# Fitting a minibinder to the loops of D-ribose pyranase

How does a small helical protein grip a surface made mostly of loops? This site on D-ribose pyranase mixes greasy side chains with acidic groups and polar backbone. Burying the former is generally favorable, but polar groups that lose their water need new partners.

Target sequence: MKKNTLLNSELSYVIATLGHTDEITICDAGLPIPDASQRIDLALIQGIPTFIDTVKATLTEMQIEGVIVAEEFKTVSPQMHDELMTLIAAEEAQCSKSITVSYIPHEEFKIHTRESKAIVRTGECTPYANVIFQSGVVF

The starting 64-residue minibinder: SEEEEKKKIIEEIFQIVEENKMKDWLAMLEYYYEKLKKVPKEDLEILKAEIIDMAEKAKKAANQ

Predicted starting complex, target first:
Amino acid sequence: MKKNTLLNSELSYVIATLGHTDEITICDAGLPIPDASQRIDLALIQGIPTFIDTVKATLTEMQIEGVIVAEEFKTVSPQMHDELMTLIAAEEAQCSKSITVSYIPHEEFKIHTRESKAIVRTGECTPYANVIFQSGVVF
Amino acid sequence: SEEEEKKKIIEEIFQIVEENKMKDWLAMLEYYYEKLKKVPKEDLEILKAEIIDMAEKAKKAANQ
Repeated sequence: MKKNTLLNSELSYVIATLGHTDEITICDAGLPIPDASQRIDLALIQGIPTFIDTVKATLTEMQIEGVIVAEEFKTVSPQMHDELMTLIAAEEAQCSKSITVSYIPHEEFKIHTRESKAIVRTGECTPYANVIFQSGVVF
Repeated sequence: SEEEEKKKIIEEIFQIVEENKMKDWLAMLEYYYEKLKKVPKEDLEILKAEIIDMAEKAKKAANQ
């Protein structure tokens, strides 16, 4: 059965205003979010919403050209990492454009989130389930 | 029973979001309805309190 897409109106607004190469972070429930960052807190309770559902919803409105994840994501949480990469591969096929995937140490990942226009907090409890999406162009 | 109490809390949460026209939260609650039924009663009460607080903030913003 087909499910409705979950996309928060605050997140939709941010996506609509992104310039080329602007970034958005989607993170698990535990990622530290700097006070100066725009927090979009979707977490209702533990496990809701999931990281993957939030990524799917975001990709319905955001054209991406780059993806940054922590190196630890692949090694510690390989199943969810592989689910994310499947979604990224589907985006490449759909838009016929290459999407660059970059791996950095988690400590560097946390610092890089300061560049994001918004940081979207999910209810996800899987370790290292975080991603930074870099905005591409639709033209 | 606890099941009946949880069902009532969930119904109250939906009523609050519907009455306050919280469309984003309503969509999320509908999407995750089956998971909500598995949530412990104490966590549902916390969620209800959070929803009430969000609704009150929205009323204040509308009053400018």

All structures and outcomes here come from computation, with nothing measured at the bench. Each mutant is built on the best design so far, the incumbent, and compared with it. Substituted residues always belong to the binder.

## 1. What do arginine in place of Ala27, phenylalanine in place of Tyr32, lysine in place of Leu36 and alanine in place of Asp43 do?

Asp43 lies in helix 3, the others in helix 2. The starting design cannot be placed reliably on the target, so their contacts are unknown.

Result: The mutant comes out behind in the prediction. Its placement is also uncertain, leaving no contacts to explain why.

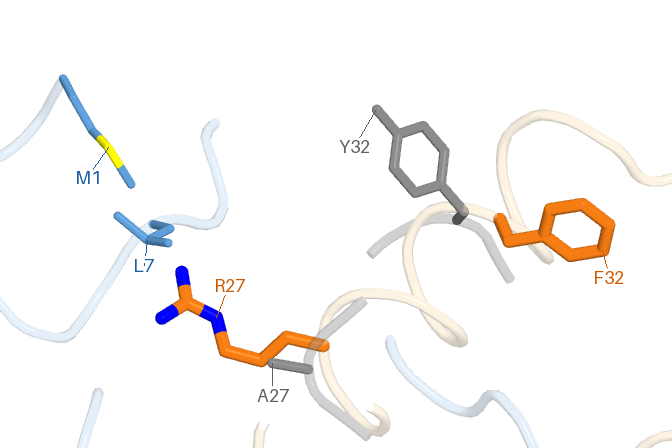
Phenylalanine in place of Tyr32 and arginine in place of Ala27, with the old binder overlaid on the new pose: old side chains gray, new ones orange, and target Met1 and Leu7 blue. Dashes in these pictures mark polar contacts in a single prediction; the text goes by what most predictions agree on, which may be fewer bonds.

## 2. What about asparagine in place of both Asp24 and Tyr31, glutamate in place of Asp43 and phenylalanine in place of Leu47?

These positions span helices 2 and 3, again without known partners.

Result: Binding is predicted to be weaker. No dependable pose emerges, and the starting design stays.

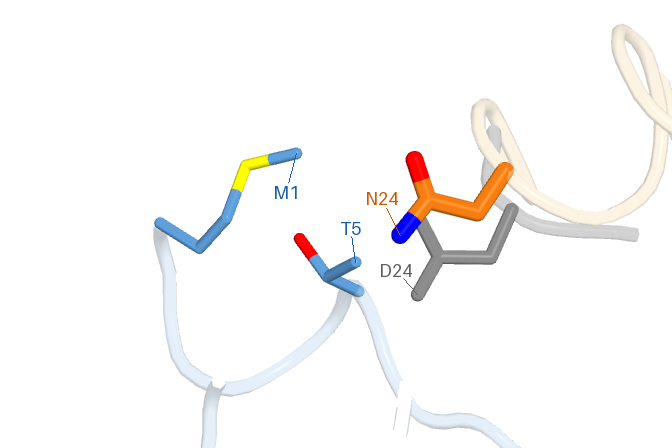
Asparagine in place of Asp24 near target Met1 and Thr5, with the old binder overlaid on the new pose.

## 3. What does valine in place of Leu47 do?

This shortens a helix 3 side chain whose contacts are unknown.

Result: The mutant is predicted to bind far more tightly and becomes the incumbent. In a now well-defined pose, Val47 rests against target Leu44 and Ile45. The smaller side chain probably lets the helix settle against this loop.

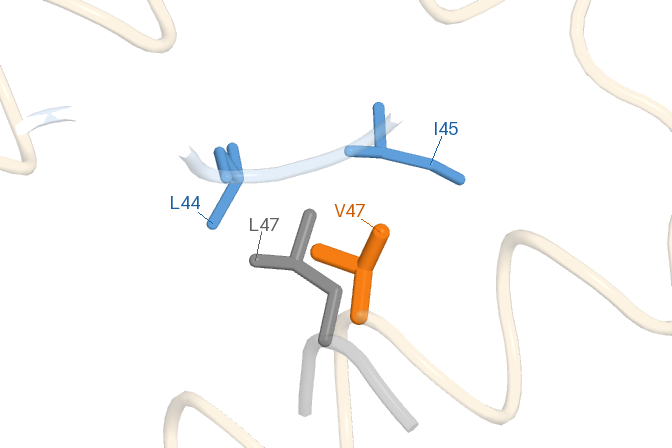
Valine in place of Leu47, beside target Leu44 and Ile45.

## 4. How do alanine in place of Met28, phenylalanine in place of Tyr32, methionine in place of Lys35 and leucine in place of Val47 fare?

Met28 and Tyr32 both touch target Leu6, Ile48 and Pro49. Tyr32 also hydrogen-bonds to the target's Asp53 and Thr50 backbone, and Lys35 to its Gly47 backbone. Val47 meets target Leu44 and Ile45.

Result: The combination is predicted to be highly damaging, and the pose becomes uncertain. Lost hydrogen bonds, reduced packing and the returning leucine could each contribute.

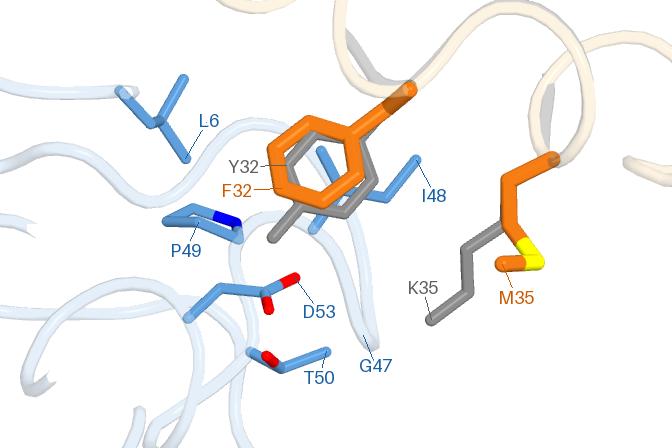
Phenylalanine in place of Tyr32 and methionine in place of Lys35, overlaid on the earlier pose near target Gly47, Ile48, Thr50 and Asp53.

## 5. What follows from valine in place of Tyr31, leucine in place of both Tyr32 and Val47, and tyrosine in place of Ile51?

Both original tyrosines contact target Leu6 and Asp53, while Val47 and Ile51 share target Leu44.

Result: A much weaker binder is expected, with no reliable placement. Both contacting helices change, so the blame cannot be assigned.

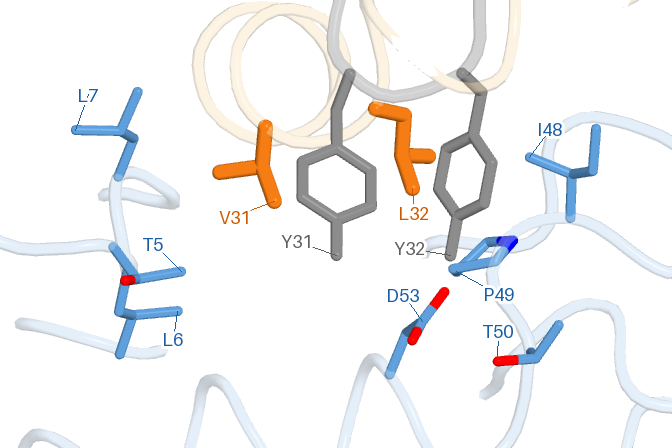
Leucine in place of Tyr32 and valine in place of Tyr31, near target Leu6, Pro49 and Asp53.

## 6. What does phenylalanine in place of Trp25 do?

The large ring of Trp25, in helix 2, lies against target Leu42 and Leu44.

Result: The substitution is predicted to diminish binding sharply, and the pose is no longer trustworthy. In this background, the smaller ring may offer too little packing.

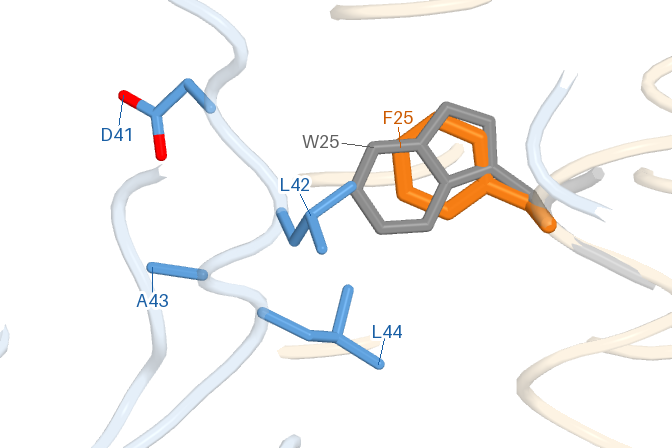
Phenylalanine in place of Trp25, near target Leu42 and Leu44.

## 7. What if phenylalanine in place of Trp25 comes with leucine in place of Val39, asparagine in place of Glu50 and lysine in place of Met54?

Trp25 covers target Leu42 and Leu44, and Val39, in a loop, grazes target Ile45. In helix 3, Glu50 has no consistent partner and Met54 only brushes target Leu44.

Result: This mutant comes out far ahead in the prediction, and all four substitutions pass into the new incumbent.

Phe25 and Leu39 keep their predecessors' contacts. Asn50 hydrogen-bonds to the backbone of target Leu44. Lys54 bonds to the backbone of target Asp41 and Ala43 and forms a salt bridge with that aspartate. Binder Met28, Leu29, Asn50 and Lys54 now pack around target Leu44, and binder Ile46 meets target Ile45.

Since phenylalanine alone fares badly, its companions probably supply the gain, plausibly by satisfying the loop's polar groups, though none is tested alone.

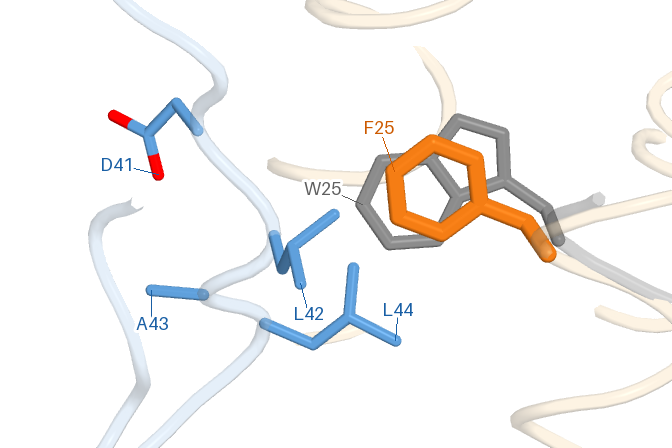
Phenylalanine in place of Trp25, beside target Asp41 through Leu44.

## 8. How does serine in place of Asp24 fare?

From helix 2, Asp24 hydrogen-bonds to target Asn8 and Ser9, including the latter's backbone.

Result: The mutant is predicted to bind more weakly. Ser24 touches target Asn8 without those bonds, and binder Tyr31 loses target Leu6. Serine seems too short to stand in for the carboxylate.

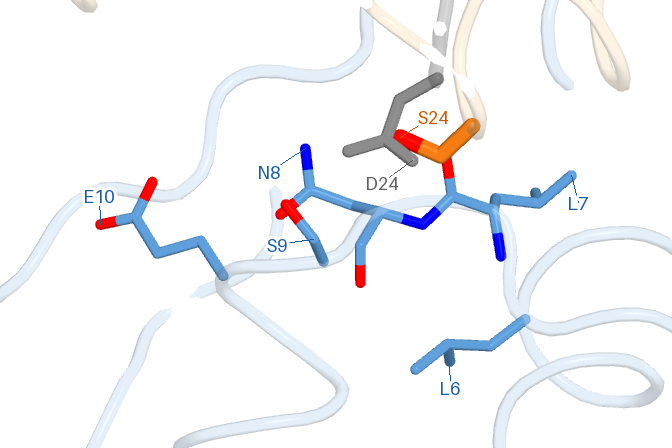
Serine in place of Asp24, near target Asn8 and Ser9.

## 9. What about isoleucine in place of Asp24, glutamine in place of Met28, tryptophan in place of Leu29 and methionine in place of Tyr32?

Asp24 and Tyr32 supply hydrogen bonds, while Met28 and Leu29, between them, press on target Leu44.

Result: It falls far behind in the prediction, without a credible pose. Removing polar anchors while disturbing the greasy center is a likely cause.

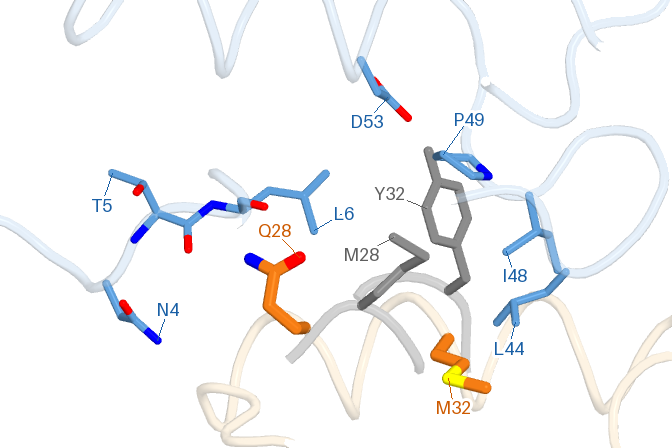
Methionine in place of Tyr32 and glutamine in place of Met28, overlaid on the earlier pose near target Leu6, Leu44, Pro49 and Asp53.

## 10. What comes of arginine in place of Ala27, valine in place of both Met28 and Lys35, and leucine in place of Val47?

Ala27 skims target Leu6, Met28 and Val47 flank target Leu44, and Lys35 bonds to the backbone of target Gly47.

Result: Much weaker binding is predicted, and the placement is unresolved. Every design with leucine at binder position 47 shares that problem, though here the other substitutions may also matter.

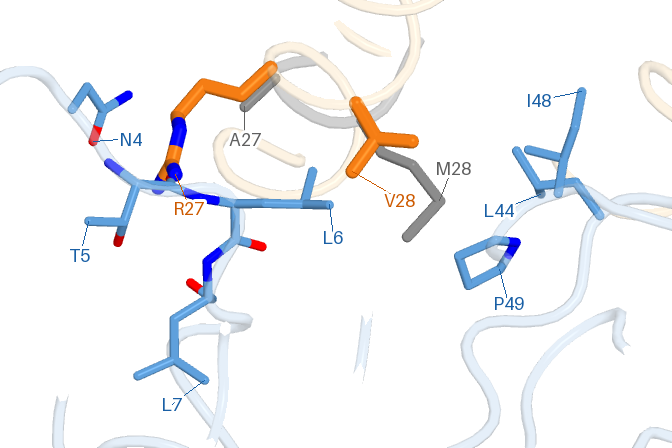
Valine in place of Met28 and arginine in place of Ala27, overlaid on the earlier pose near target Leu6, Leu44 and Pro49.

## 11. What does leucine in place of Tyr32 do?

Tyr32 lies on target Ile48 and Pro49 and hydrogen-bonds to the target's Asp53 and Thr50 backbone.

Result: The substitution is predicted to be severely damaging. Leu32 retains only target Ile48. Binder Tyr31 gains target Thr5 but stops packing on target Asp53, while binder Phe25 and Leu29 lose target Leu42 and Leu44, respectively. Greasiness alone apparently cannot replace a ring tipped with a hydroxyl.

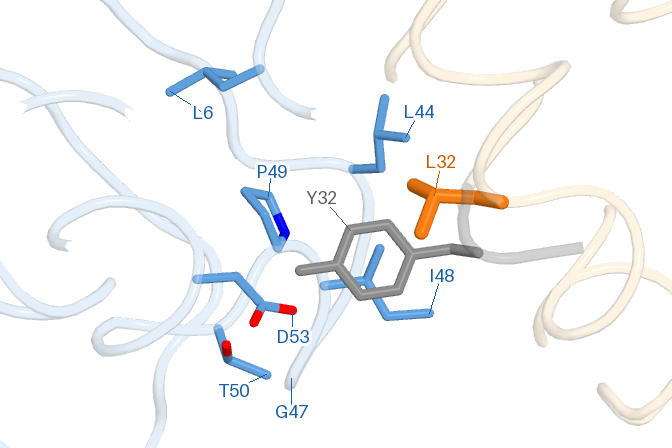
Leucine in place of Tyr32, near target Ile48, Pro49, Thr50 and Asp53.

## 12. How does valine in place of Phe25 fare?

Phe25 spans target Leu42 and Leu44.

Result: The mutant is expected to be a weaker binder. Val25 makes no lasting contact, and binder Val47 and Asn50 stop packing against target Leu44. Valine probably lacks the reach.

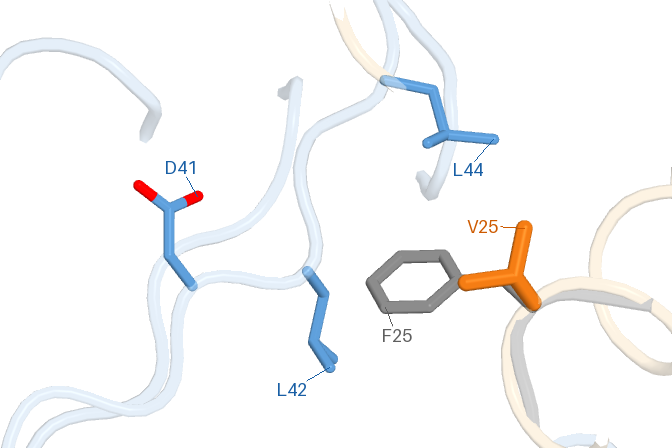
Valine in place of Phe25, near target Asp41, Leu42 and Leu44.

## 13. What about aspartate in place of Glu2, serine in place of Asp24, isoleucine in place of Val47 and glutamate in place of Ala62?

Glu2 in helix 1 and Ala62 in helix 3 have no regular target partners. Asp24 bonds to target Asn8 and Ser9, and Val47 sits on target Leu44 and Ile45.

Result: Together they are predicted to diminish binding greatly, leaving the pose in doubt. Serine is already unfavorable alone, and isoleucine's extra carbon may add crowding.

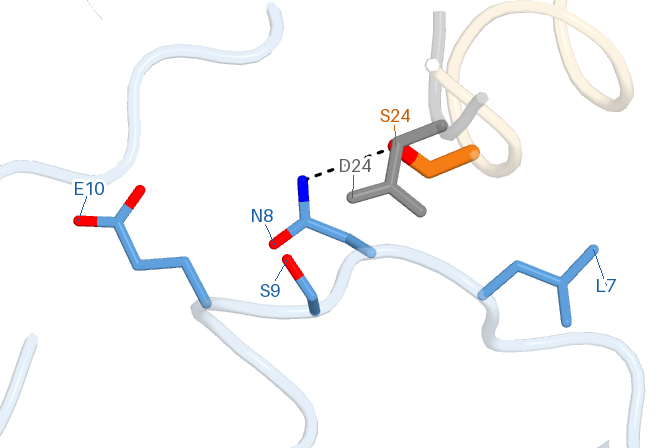
Serine in place of Asp24, near target Leu7 through Glu10.

## 14. What does lysine in place of Glu42 do?

This reverses the charge of a helix 3 residue with no persistent target contact.

Result: The substitution is predicted to be tolerated, with essentially no change, and the incumbent stays. Lys42 also finds no partner, which likely explains the indifference.

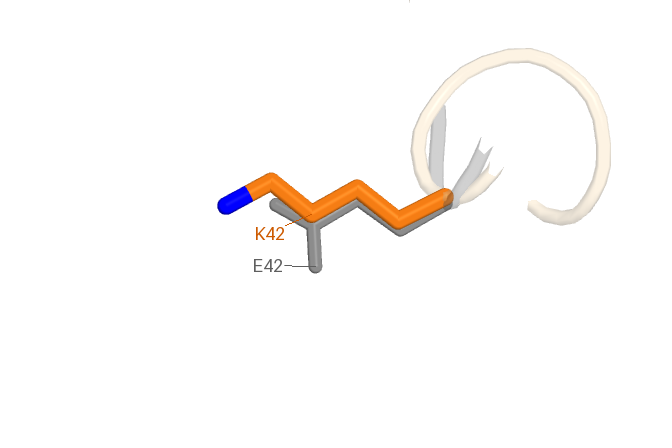
Lysine in place of Glu42, with no target residue near enough to draw.

## 15. How do methionine in place of Phe25, arginine in place of Tyr31, valine in place of Leu36 and tryptophan in place of Lys54 fare?

Phe25 covers target Leu42 and Leu44, Tyr31 touches target Leu6 and bonds to target Asp53, and Leu36 grazes target Ile48. Lys54 holds target Asp41 and Ala43.

Result: The mutant comes out far behind in the prediction. The binder shifts: Met25 keeps only target Leu44, Arg31 merely touches target Asp53, and Trp54 lies on target Leu42. Val36 still grazes target Ile48, but binder Asp24 loses its bond to target Asn8. The forfeited polar contacts probably account for much of the decline.

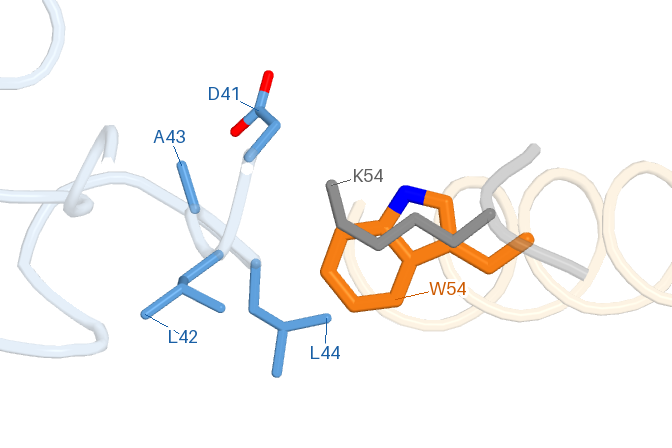
Tryptophan in place of Lys54, near target Asp41 through Leu44.

## 16. What does serine in place of Tyr32 do?

Serine keeps a hydroxyl but drops the ring that lies across target Ile48 and Pro49.

Result: A far weaker binder is expected, and no clear pose remains. The ring likely both packs and carries the hydroxyl out to target Thr50 and Asp53.

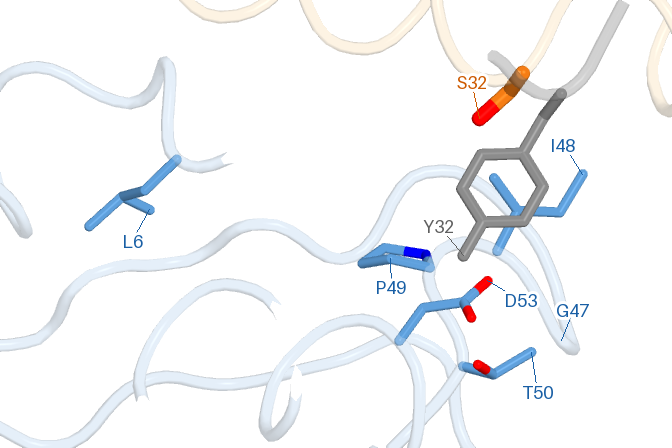
Serine in place of Tyr32, near target Ile48, Pro49, Thr50 and Asp53.

## 17. How does histidine in place of Phe25 fare?

A smaller, more polar ring replaces the one against target Leu42 and Leu44.

Result: The mutant is predicted to bind more weakly. His25 only brushes target Leu44, binder Val47 and Asn50 lose their packing there, and binder Lys54 loses its salt bridge. Histidine seems a poor match for this oily patch.

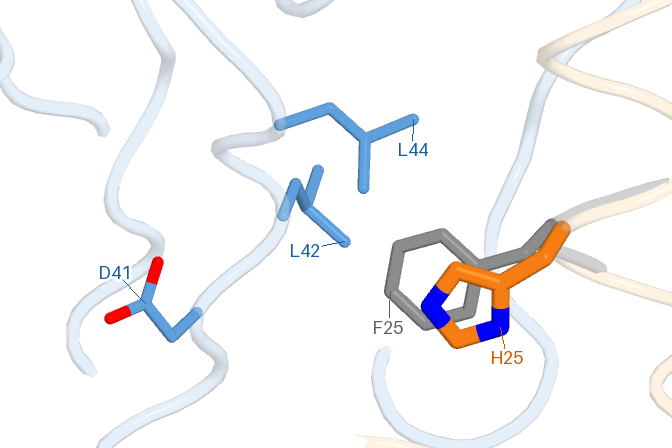
Histidine in place of Phe25, near target Asp41, Leu42 and Leu44.

## What this target wants

The best design overall is mutant 7, predicted to bind far more tightly than the start. It carries Val47 from mutant 3, plus Phe25, Leu39, Asn50 and Lys54.

Its sequence: SEEEEKKKIIEEIFQIVEENKMKDFLAMLEYYYEKLKKLPKEDLEIVKANIIDKAEKAKKAANQ

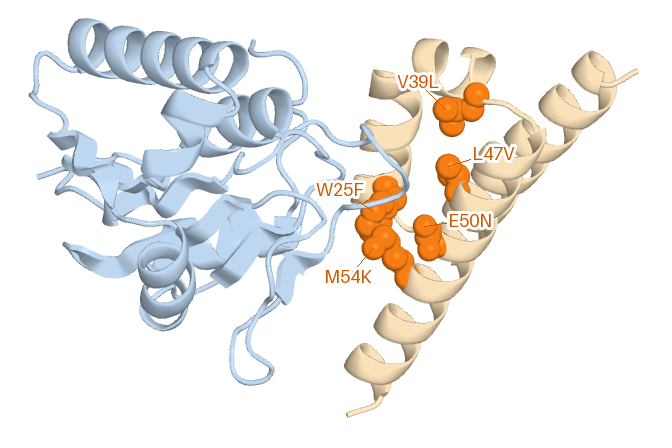
The final complex, with the target pale blue, the binder pale orange and side chains that differ from the start as orange spheres.

The predictions favor a hydrophobic cluster around target Leu44, built from binder Phe25, Met28, Leu29, Val47 and Ile51. Binder position 47 does best with compact valine. Position 25 suits a sizeable nonpolar ring, although phenylalanine is favored only alongside the other substitutions of mutant 7.

Around that cluster, the predictions favor polar side chains that reach their partners. Binder Tyr32 combines packing with bonds to target Thr50 and Asp53, and binder Asp24 engages target Asn8 and Ser9. Single substitutions support both choices. Binder Lys35, Asn50 and Lys54 bond to the target's backbone, and binder Tyr31 to its Asp53, though their individual contributions are not isolated.

On the binder, the predictions argue against leucine or serine at 32, serine at 24, valine or histidine at 25, and leucine, or possibly anything larger than valine, at 47.